A surface that mixes greasy side chains with arginines, glutamines and loop backbone poses a chemical problem: a binder must cover nonpolar patches without stranding polar groups that were content in water. Here that surface belongs to a bacterial YqcC family protein, and the binder is a helical miniprotein of 65 residues. Nothing here was made or tested, so every structure and outcome is a computed prediction.

The target: MTTRNPREQLEMIETELRHLGLLAGPIQPAEIVSSAFGMAAMSFEQWLVKVFLPRAYEASYKNQWPPQSQVGIAAIRNFDGQDEYASLVTLLCEFDQIAEAYSRQYATT

The starting binder: MFFFDLLTFIARLLYSYDDIYEEVKKDVDEMKKEKGGKSKFSEEERRFVEIFEKNYRWYKRKKKQ

Here is the predicted structure of the unmutated complex.
């Protein structure tokens, strides 16, 4: 029952990443990741800050969302047993729901 | 590619550059061939392939036919 748009949710995610000390300073342009090996070499935390956040903001301007967004599930697996990340995990799970709803809304005929 | 955390990998893929989609498509096709071209995947592999192929179709449509 979330009424936030994807960009509003991303702003909450950004705030939590800063609170956790994972993000400092201005958001940098998305790192260019051109192979599966380069993707696997990044930690999930590095990926959230260096790839996901800037790319998701870009997607918010284009309103182009994948039909199945899985960032929340990945966060659950990555942060399992780490209670200090519970708020971030919740925000990412909510982001998936919002992104999928927007994907359906703009994909209808 | 390590299949132990496929759902985490698919999450990363969805927000990556287009070349990653084509690279993973090639890997998925090769995996199908190595398994005999039939659906002999583990549950996690099958779920990964279902999610990936749905998003790959979206990615191809997004490229503006």
């Amino acid at each position: 029952m979330t009424t936030r748009n994807p960009r509003e949710q991303l702003e909450m995610i950004e705030t939590e990443l800063r609170h956790l000390g994972l993000l400092a300073g201005p958001i940098q342009p998305a790192e260019i990741v051109s192979s599966a090996f380069g993707m696997a070499a990044m930690s999930f935390e590095q990926w959230l800050v260096k790839v996901f956040l800037p790319r998701a903001y870009e997607a918010s301007y284009k309103n182009q969302w994948p039909p199945q967004s899985q960032v929340g599930i990945a966060a659950i697996r990555n942060f399992d047993g780490q209670d200090e990340y519970a708020s971030l995990v919740t925000l990412l799970c909510e982001f998936d729901q919002i992104a999928e709803a927007y994907s359906r809304q703009y994909a209808t005929t | 590619m390590f299949f132990f955390d496929l759902l985490t990998f698919i999450a990363r893929l969805l927000y990556s550059y287009d070349d990653i989609y084509e690279e993973v498509k090639k890997d998925v096709d090769e995996m199908k061939k190595e398994k005999g071209g039939k659906s002999k995947f583990s549950e996690e592999e099958r779920r990964f392939v279902e999610i990936f192929e749905k998003n790959y179709r979206w990615y191809k449509r997004k490229k503006k036919q």

Each variant is built on the current lead, initially the starting binder, and compared with it. Residues belong to the binder unless identified as the target's.

## Position 12

What does R12K, one positive side chain for another, do in the first helix? The variant is more likely to bind, by the model, and becomes the current lead. The starting binder could not be placed reliably. Now K12 hydrogen-bonds to the backbone of target M39, A40 and M42 and lies against target M39 and W47. Lysine's compact ammonium tip may suit this cluster of carbonyls better than arginine's broad, flat end.

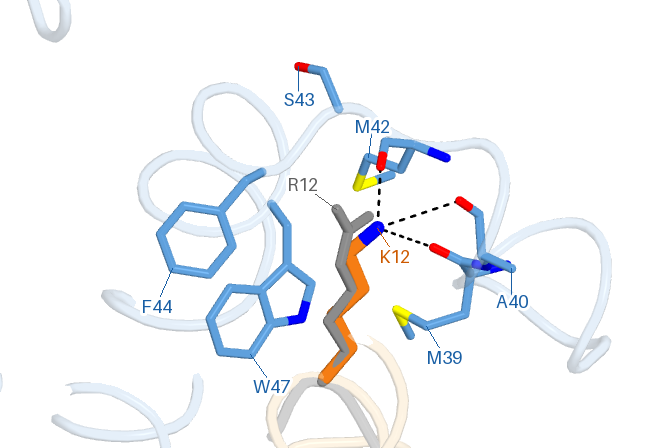
R12K beside target M39, A40, M42 and W47, with the old side chain gray, the new one orange and target residues blue. Throughout, dashed lines are the polar contacts of just the one model drawn; the text goes by what most predictions agree on, which may be fewer bonds.

## Position 10

Does moving a side-chain branch matter in I10L? The modelled interface is essentially unchanged, and I10 stays. Both isomers rest against target Q70, which seems to accept either shape here.

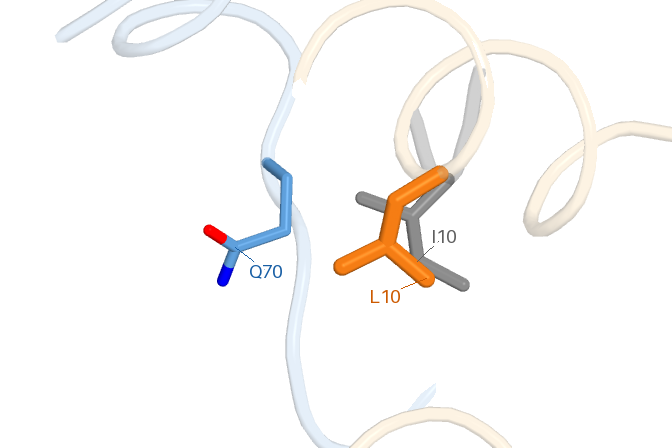
I10L next to target Q70.

## Positions 14 and 19

How does L14I/D19F fare? The modelled interface improves, and both swaps are kept. In the first helix, I14 retains leucine's contact with target Q70 and trades target S69 for P66. In the second, D19 only grazed target S34, whereas F19 lies against target V33 and S34. Nonpolar contact with proline and valine could help, but the swaps cannot be credited separately.

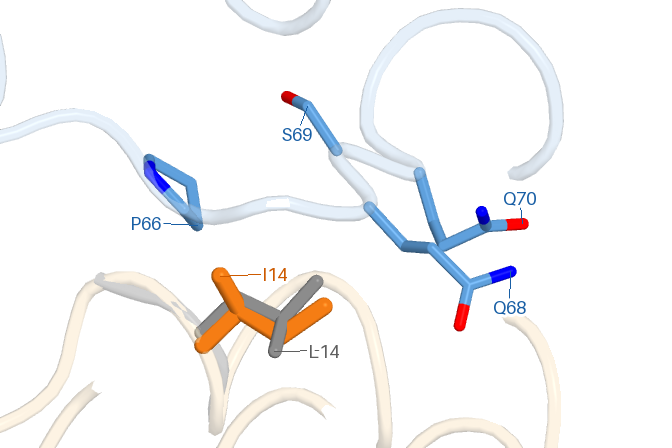
L14I with target P66, Q68, S69 and Q70.

## Position 11

What follows from a larger side chain in A11V? By the model, binding becomes less likely, so A11 remains. Alanine touches target Q70, and valine also reaches target V71 and A74. Elsewhere, Y15 gains target A56 but loses target F95, while I10 and I51 lose target Q70 and Q68, respectively. The added bulk probably nudges the binder out of position.

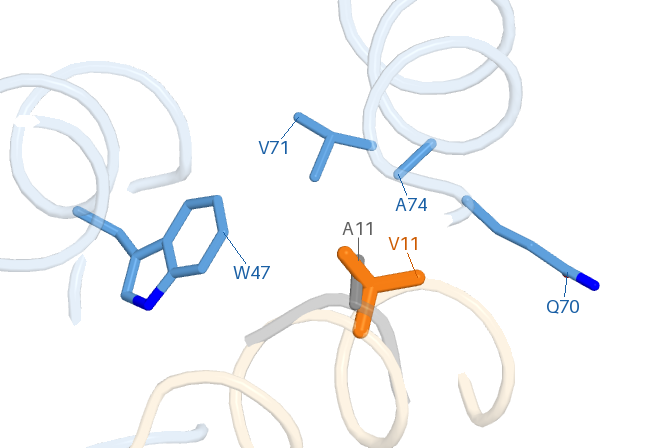
A11V among target W47, Q70, V71 and A74.

## Positions 7 and 42

What about L7I/S42T? This variant is more likely to bind, by the model, and takes over as the current lead. L7 lay against target R77, and I7 adds target I73, a natural hydrophobic partner. Loop position 42 makes no lasting target contact with either residue. The contacts point toward I7, though the pairing leaves its share uncertain.

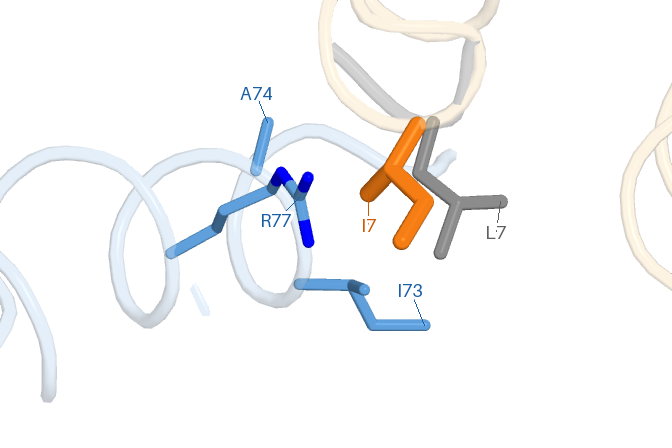
L7I near target I73, A74 and R77.

## Positions 19 and 23

How does the second helix respond to F19W/E23D? The modelled interface deteriorates, and neither swap is kept. In the current lead F19 touches target S34, and tryptophan spreads over target V33 through S35. But E23 lay against target A36 and hydrogen-bonded to its backbone, and the shorter aspartate does neither. I20 also loses target S35. Lost reach at position 23 is plausible, although tryptophan may contribute.

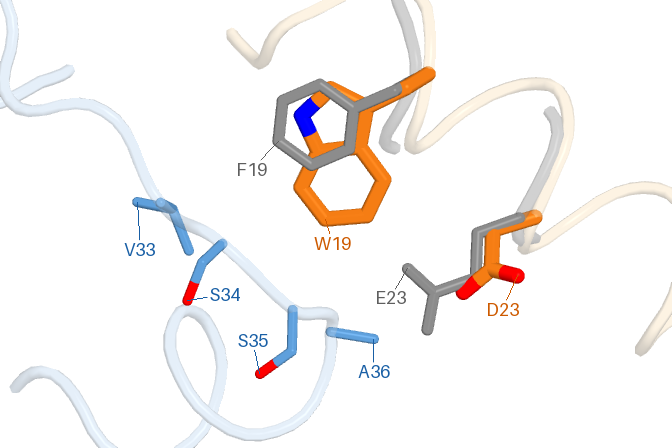
F19W/E23D along target V33, S34, S35 and A36.

## Position 16

What happens when S16A removes a hydroxyl from the loop after the first helix? The variant is less likely to bind, by the model, and is dropped. The backbone hydrogen bond to target R55 survives, but Y15 loses target P66 and N55 loses its bond to the backbone of target Q68. Serine may help shape the loop, since its own target contact does not explain the result.

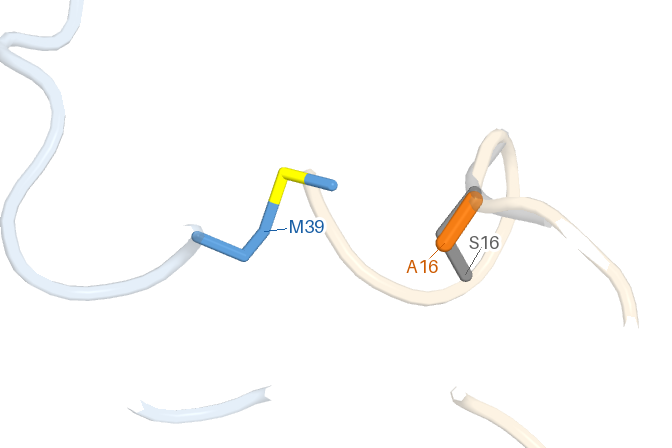
S16A near target M39.

## Position 5

What does neutralizing a residue near the amino terminus with D5A do? The modelled interface deteriorates sharply, so D5 stays. Aspartate lay against target R77 and formed a salt bridge with it, while alanine has no stable contact. F4 gains target R77 and N78, but a phenyl ring apparently cannot make up for the charge pair.

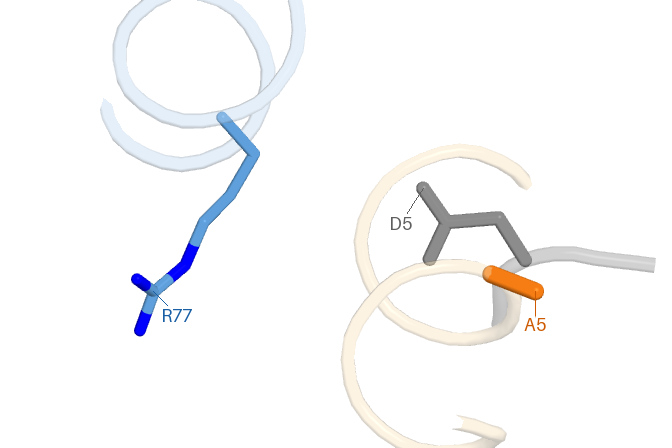
D5A opposite target R77.

## Position 11 with isoleucine

How does A11I compare with the current lead? It is far less likely to bind, by the model, and is set aside. Where alanine sat against target Q70, isoleucine leaves the binder without a dependable placement. Together with valine's result, this suggests too little room for a branched side chain.

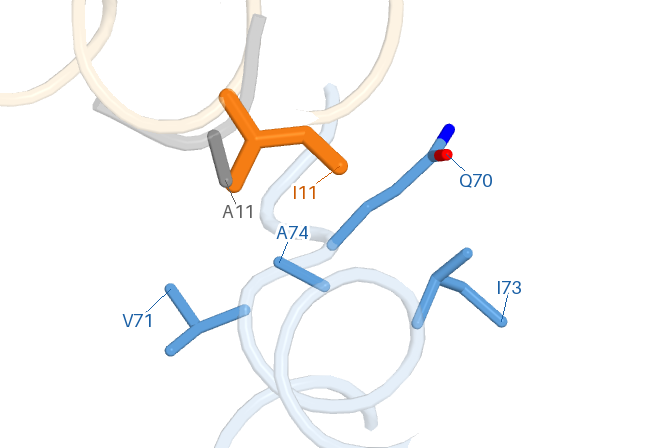
A11I beside target Q70, V71, I73 and A74.

## Position 14

What comes of introducing a charge with I14E? The modelled interface deteriorates greatly, and I14 is retained. Glutamate keeps the contacts with target P66 and Q70 and adds hydrogen bonds to the latter's backbone and side chain. However, I10 loses target Q70, E23 no longer rests on target A36, and I51 loses target Q68. The new bonds probably fail to repay the cost of pulling a charge out of water.

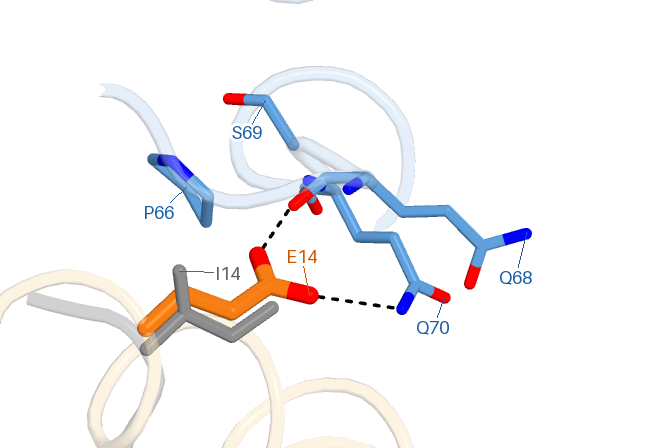
I14E against target P66, Q68, S69 and Q70.

## Position 23

How does the nonpolar swap E23L turn out? Binding is less likely, by the model, so E23 stays. Leucine loses both the contact with target A36 and the hydrogen bond to its backbone. As aspartate also hinted, this position seems to need length and a polar tip together.

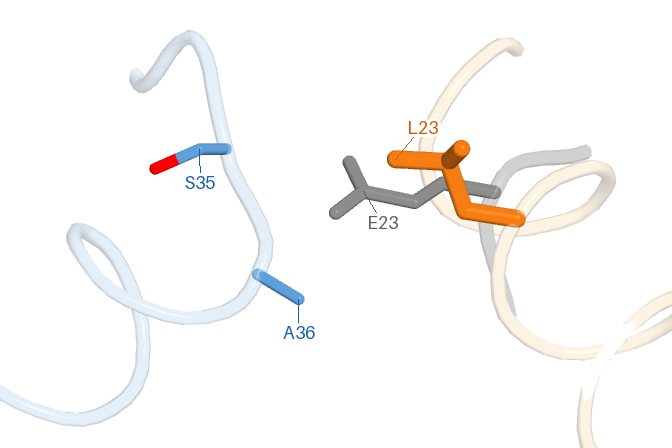
E23L near target S35 and A36.

## Positions 12 and 62

What is the effect of replacing two lysines in K12V/K62G? The variant is much less likely to bind, by the model, and is discarded. No reliable arrangement of the complex emerges. Valine cannot reproduce K12's bonds to the backbone of target M39, A40 and M42. K62, in the third helix, touched target Q64 and sat near the like charge of target R55. Losing K12 is the likelier cause, but glycine may also loosen its helix.

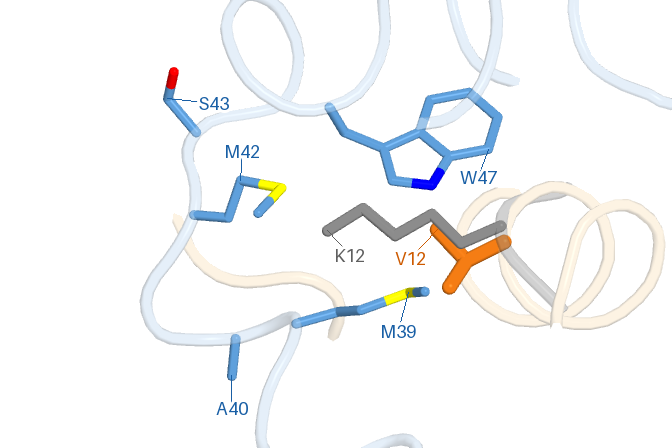
K12V with target M39, A40, M42, S43 and W47.

## Position 13

Does the slightly smaller side chain of L13V matter? The modelled interface improves greatly, making this variant the current lead. Neither residue has a persistent target contact, so contacts do not explain the gain. Valine might change how the binder's own helices fit together.

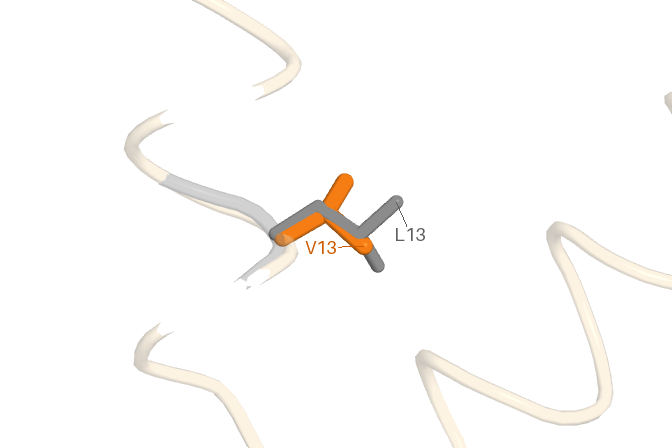
L13V, with no target residue close enough to be drawn.

## Positions 17 and 20

How do the charges in Y17K/I20D fare? By the model, the variant is far less likely to bind, and both swaps are rejected. Loop residue Y17 hydrogen-bonded to the backbone of target E31 and lay against target I32, M39 and R55. Lysine keeps only target R55, a like charge. D20 trades isoleucine's contact with target S35 for a backbone-to-backbone bond with target S34, and E23 also loses target S35. Either swap could be responsible.

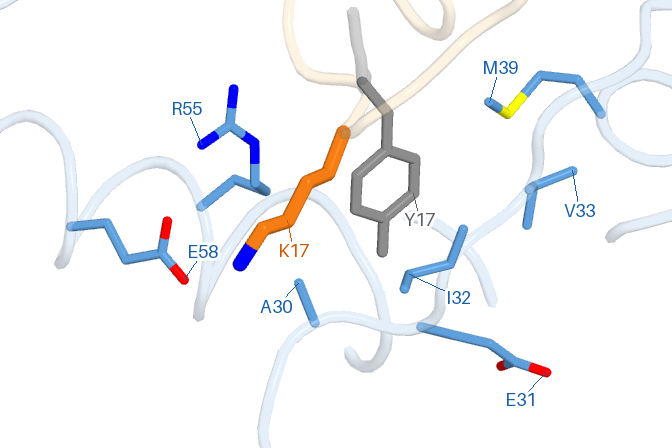
Y17K among target E31, I32, M39 and R55.

## Position 15

What does a bigger ring bring in Y15W? The modelled interface holds level, and Y15 stays. Tyrosine nestles among target F52, P66, S69, V71 and F95, hydrogen-bonds to target S69 and uses its backbone to bond to target R55. Tryptophan adds contact with target W47, R55, A56, A59 and W65, but gives up target V71 and that backbone bond. The gains and losses may cancel.

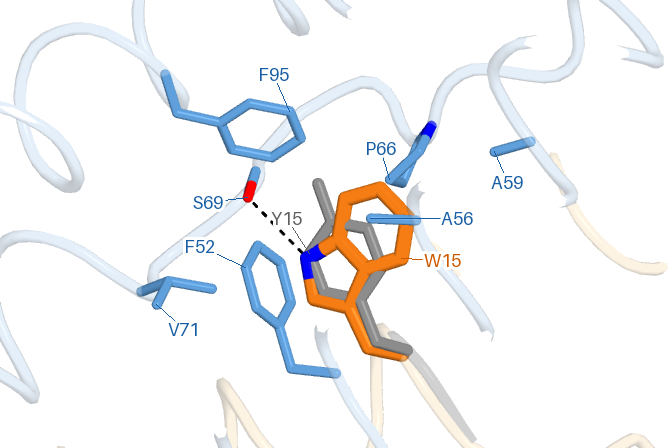
Y15W surrounded by target F52, A56, P66, S69, V71 and F95.

## Positions 2 and 20

What does F2L/I20D do? The modelled interface deteriorates severely, and the current lead stands. Position 2 stays clear of the target either way. D20 loses target S35 and only brushes target V33 and M39. F9 loses target A40, K12 loses its bond to that residue's backbone, and I14 loses target Q70. Suspicion falls on aspartate near nonpolar groups, though it has not been tried alone.

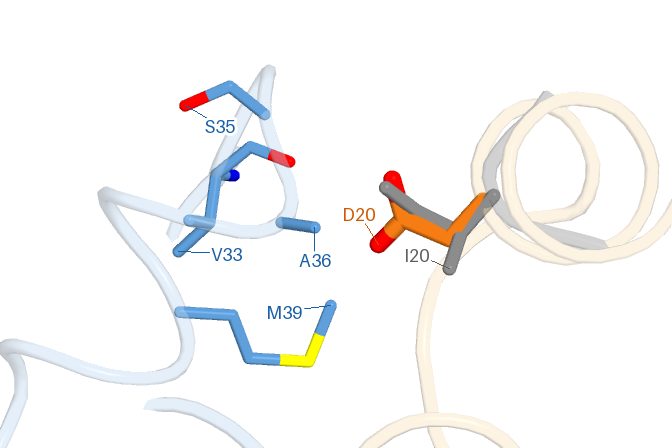
I20D near target V33, S35, A36 and M39.

## Positions 11 and 20

How does A11G/I20E compare? Binding becomes much less likely, by the model, so neither swap is adopted. Glycine gives up alanine's firm contact with target Q70, merely skimming it and target W47 and V71. E20 meets target M39 instead of S35. F19 gains target I32, but Y17 loses its bond to the backbone of target E31. A more flexible helix, a poorly placed charge or both could be at fault.

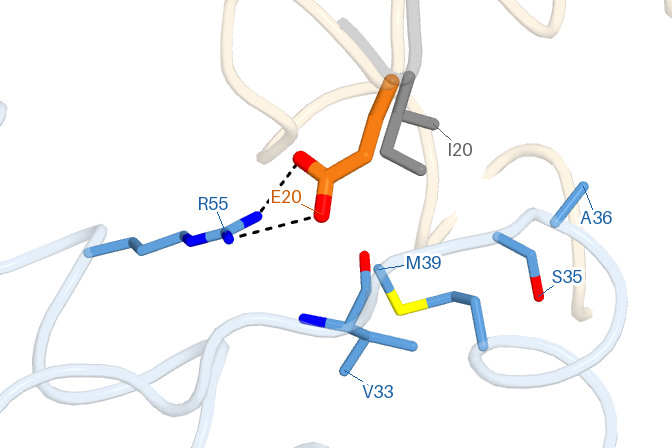
I20E beside target V33, S35, A36, M39 and R55.

## Positions 15 and 64

What happens with Y15W/K64N? The variant is about as likely to bind as the current lead, by the model, and is not carried forward. Tryptophan again reaches more of the pocket while losing target V71 and the backbone bond to target R55. Position 64, at the end of the third helix, holds no target contact as lysine or asparagine.

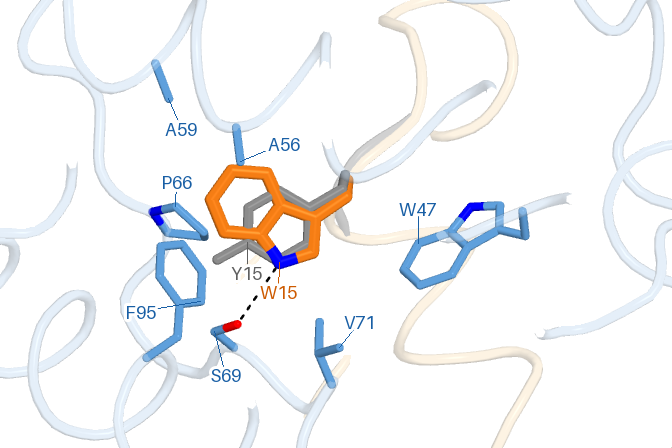
Y15W with target W47, A56, P66, S69, V71 and F95.

## Positions 7 and 55

What follows from I7F/N55S? The modelled interface shows little net change, so the current lead remains. F7 covers target I73 and R77, as isoleucine did. In the third helix, N55 lay against target P67 and hydrogen-bonded to the backbone of target Q68, whereas serine only grazes target P66 and P67. K54 loses target Q68, and I20 gains target A36. Both swaps may be tolerated, or their effects may offset.

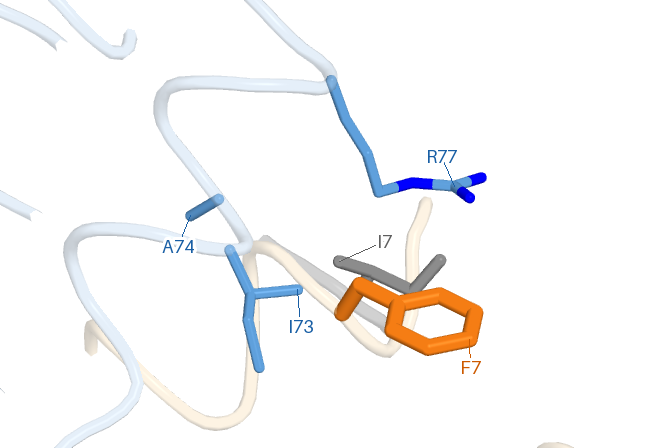
I7F against target I73, A74 and R77.

## What this target wants

The best design carries L7I/R12K/L13V/L14I/D19F/S42T. It has a confidently predicted interface and is far more likely to bind than the start, by the model.

Its sequence: MFFFDLITFIAKVIYSYDFIYEEVKKDVDEMKKEKGGKSKFTEEERRFVEIFEKNYRWYKRKKKQ

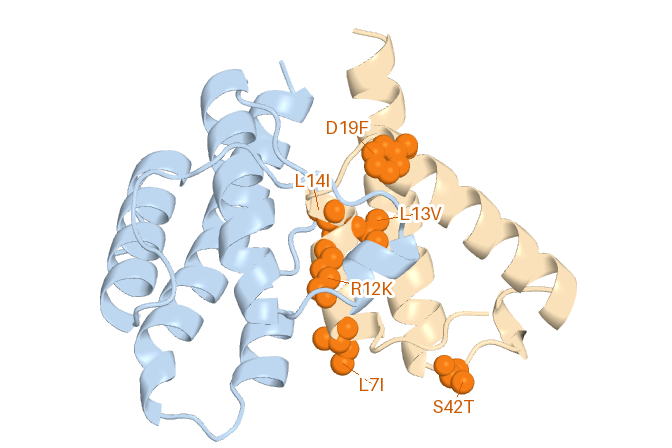
The whole final complex, with the target pale blue, the binder pale orange and side chains that differ from the start as orange spheres.

The predictions favor precisely placed polar groups: lysine at 12 for the backbone of target M39, A40 and M42, aspartate at 5 for target R77, and glutamate at 23 for the backbone of target A36. They favor alanine at 11 and hydrophobic side chains at 7, 10 and 14, facing target I73, Q70 and P66. Position 15 takes tyrosine or tryptophan in the pocket by target F52 and F95.

With less certainty, the predictions support Y17, F19 and I20 along the target stretch from E31 to M39. The third helix covers target Q64 through Q70, notably with I51 and W58, neither of which was varied. V13 and S16 are also favored, perhaps for their effect on the binder's shape.

The model argues against branched bulk at 11, an acid at 14 and probably at 20, and removing the polar anchors. Extra contacts are worth judging by what they displace elsewhere.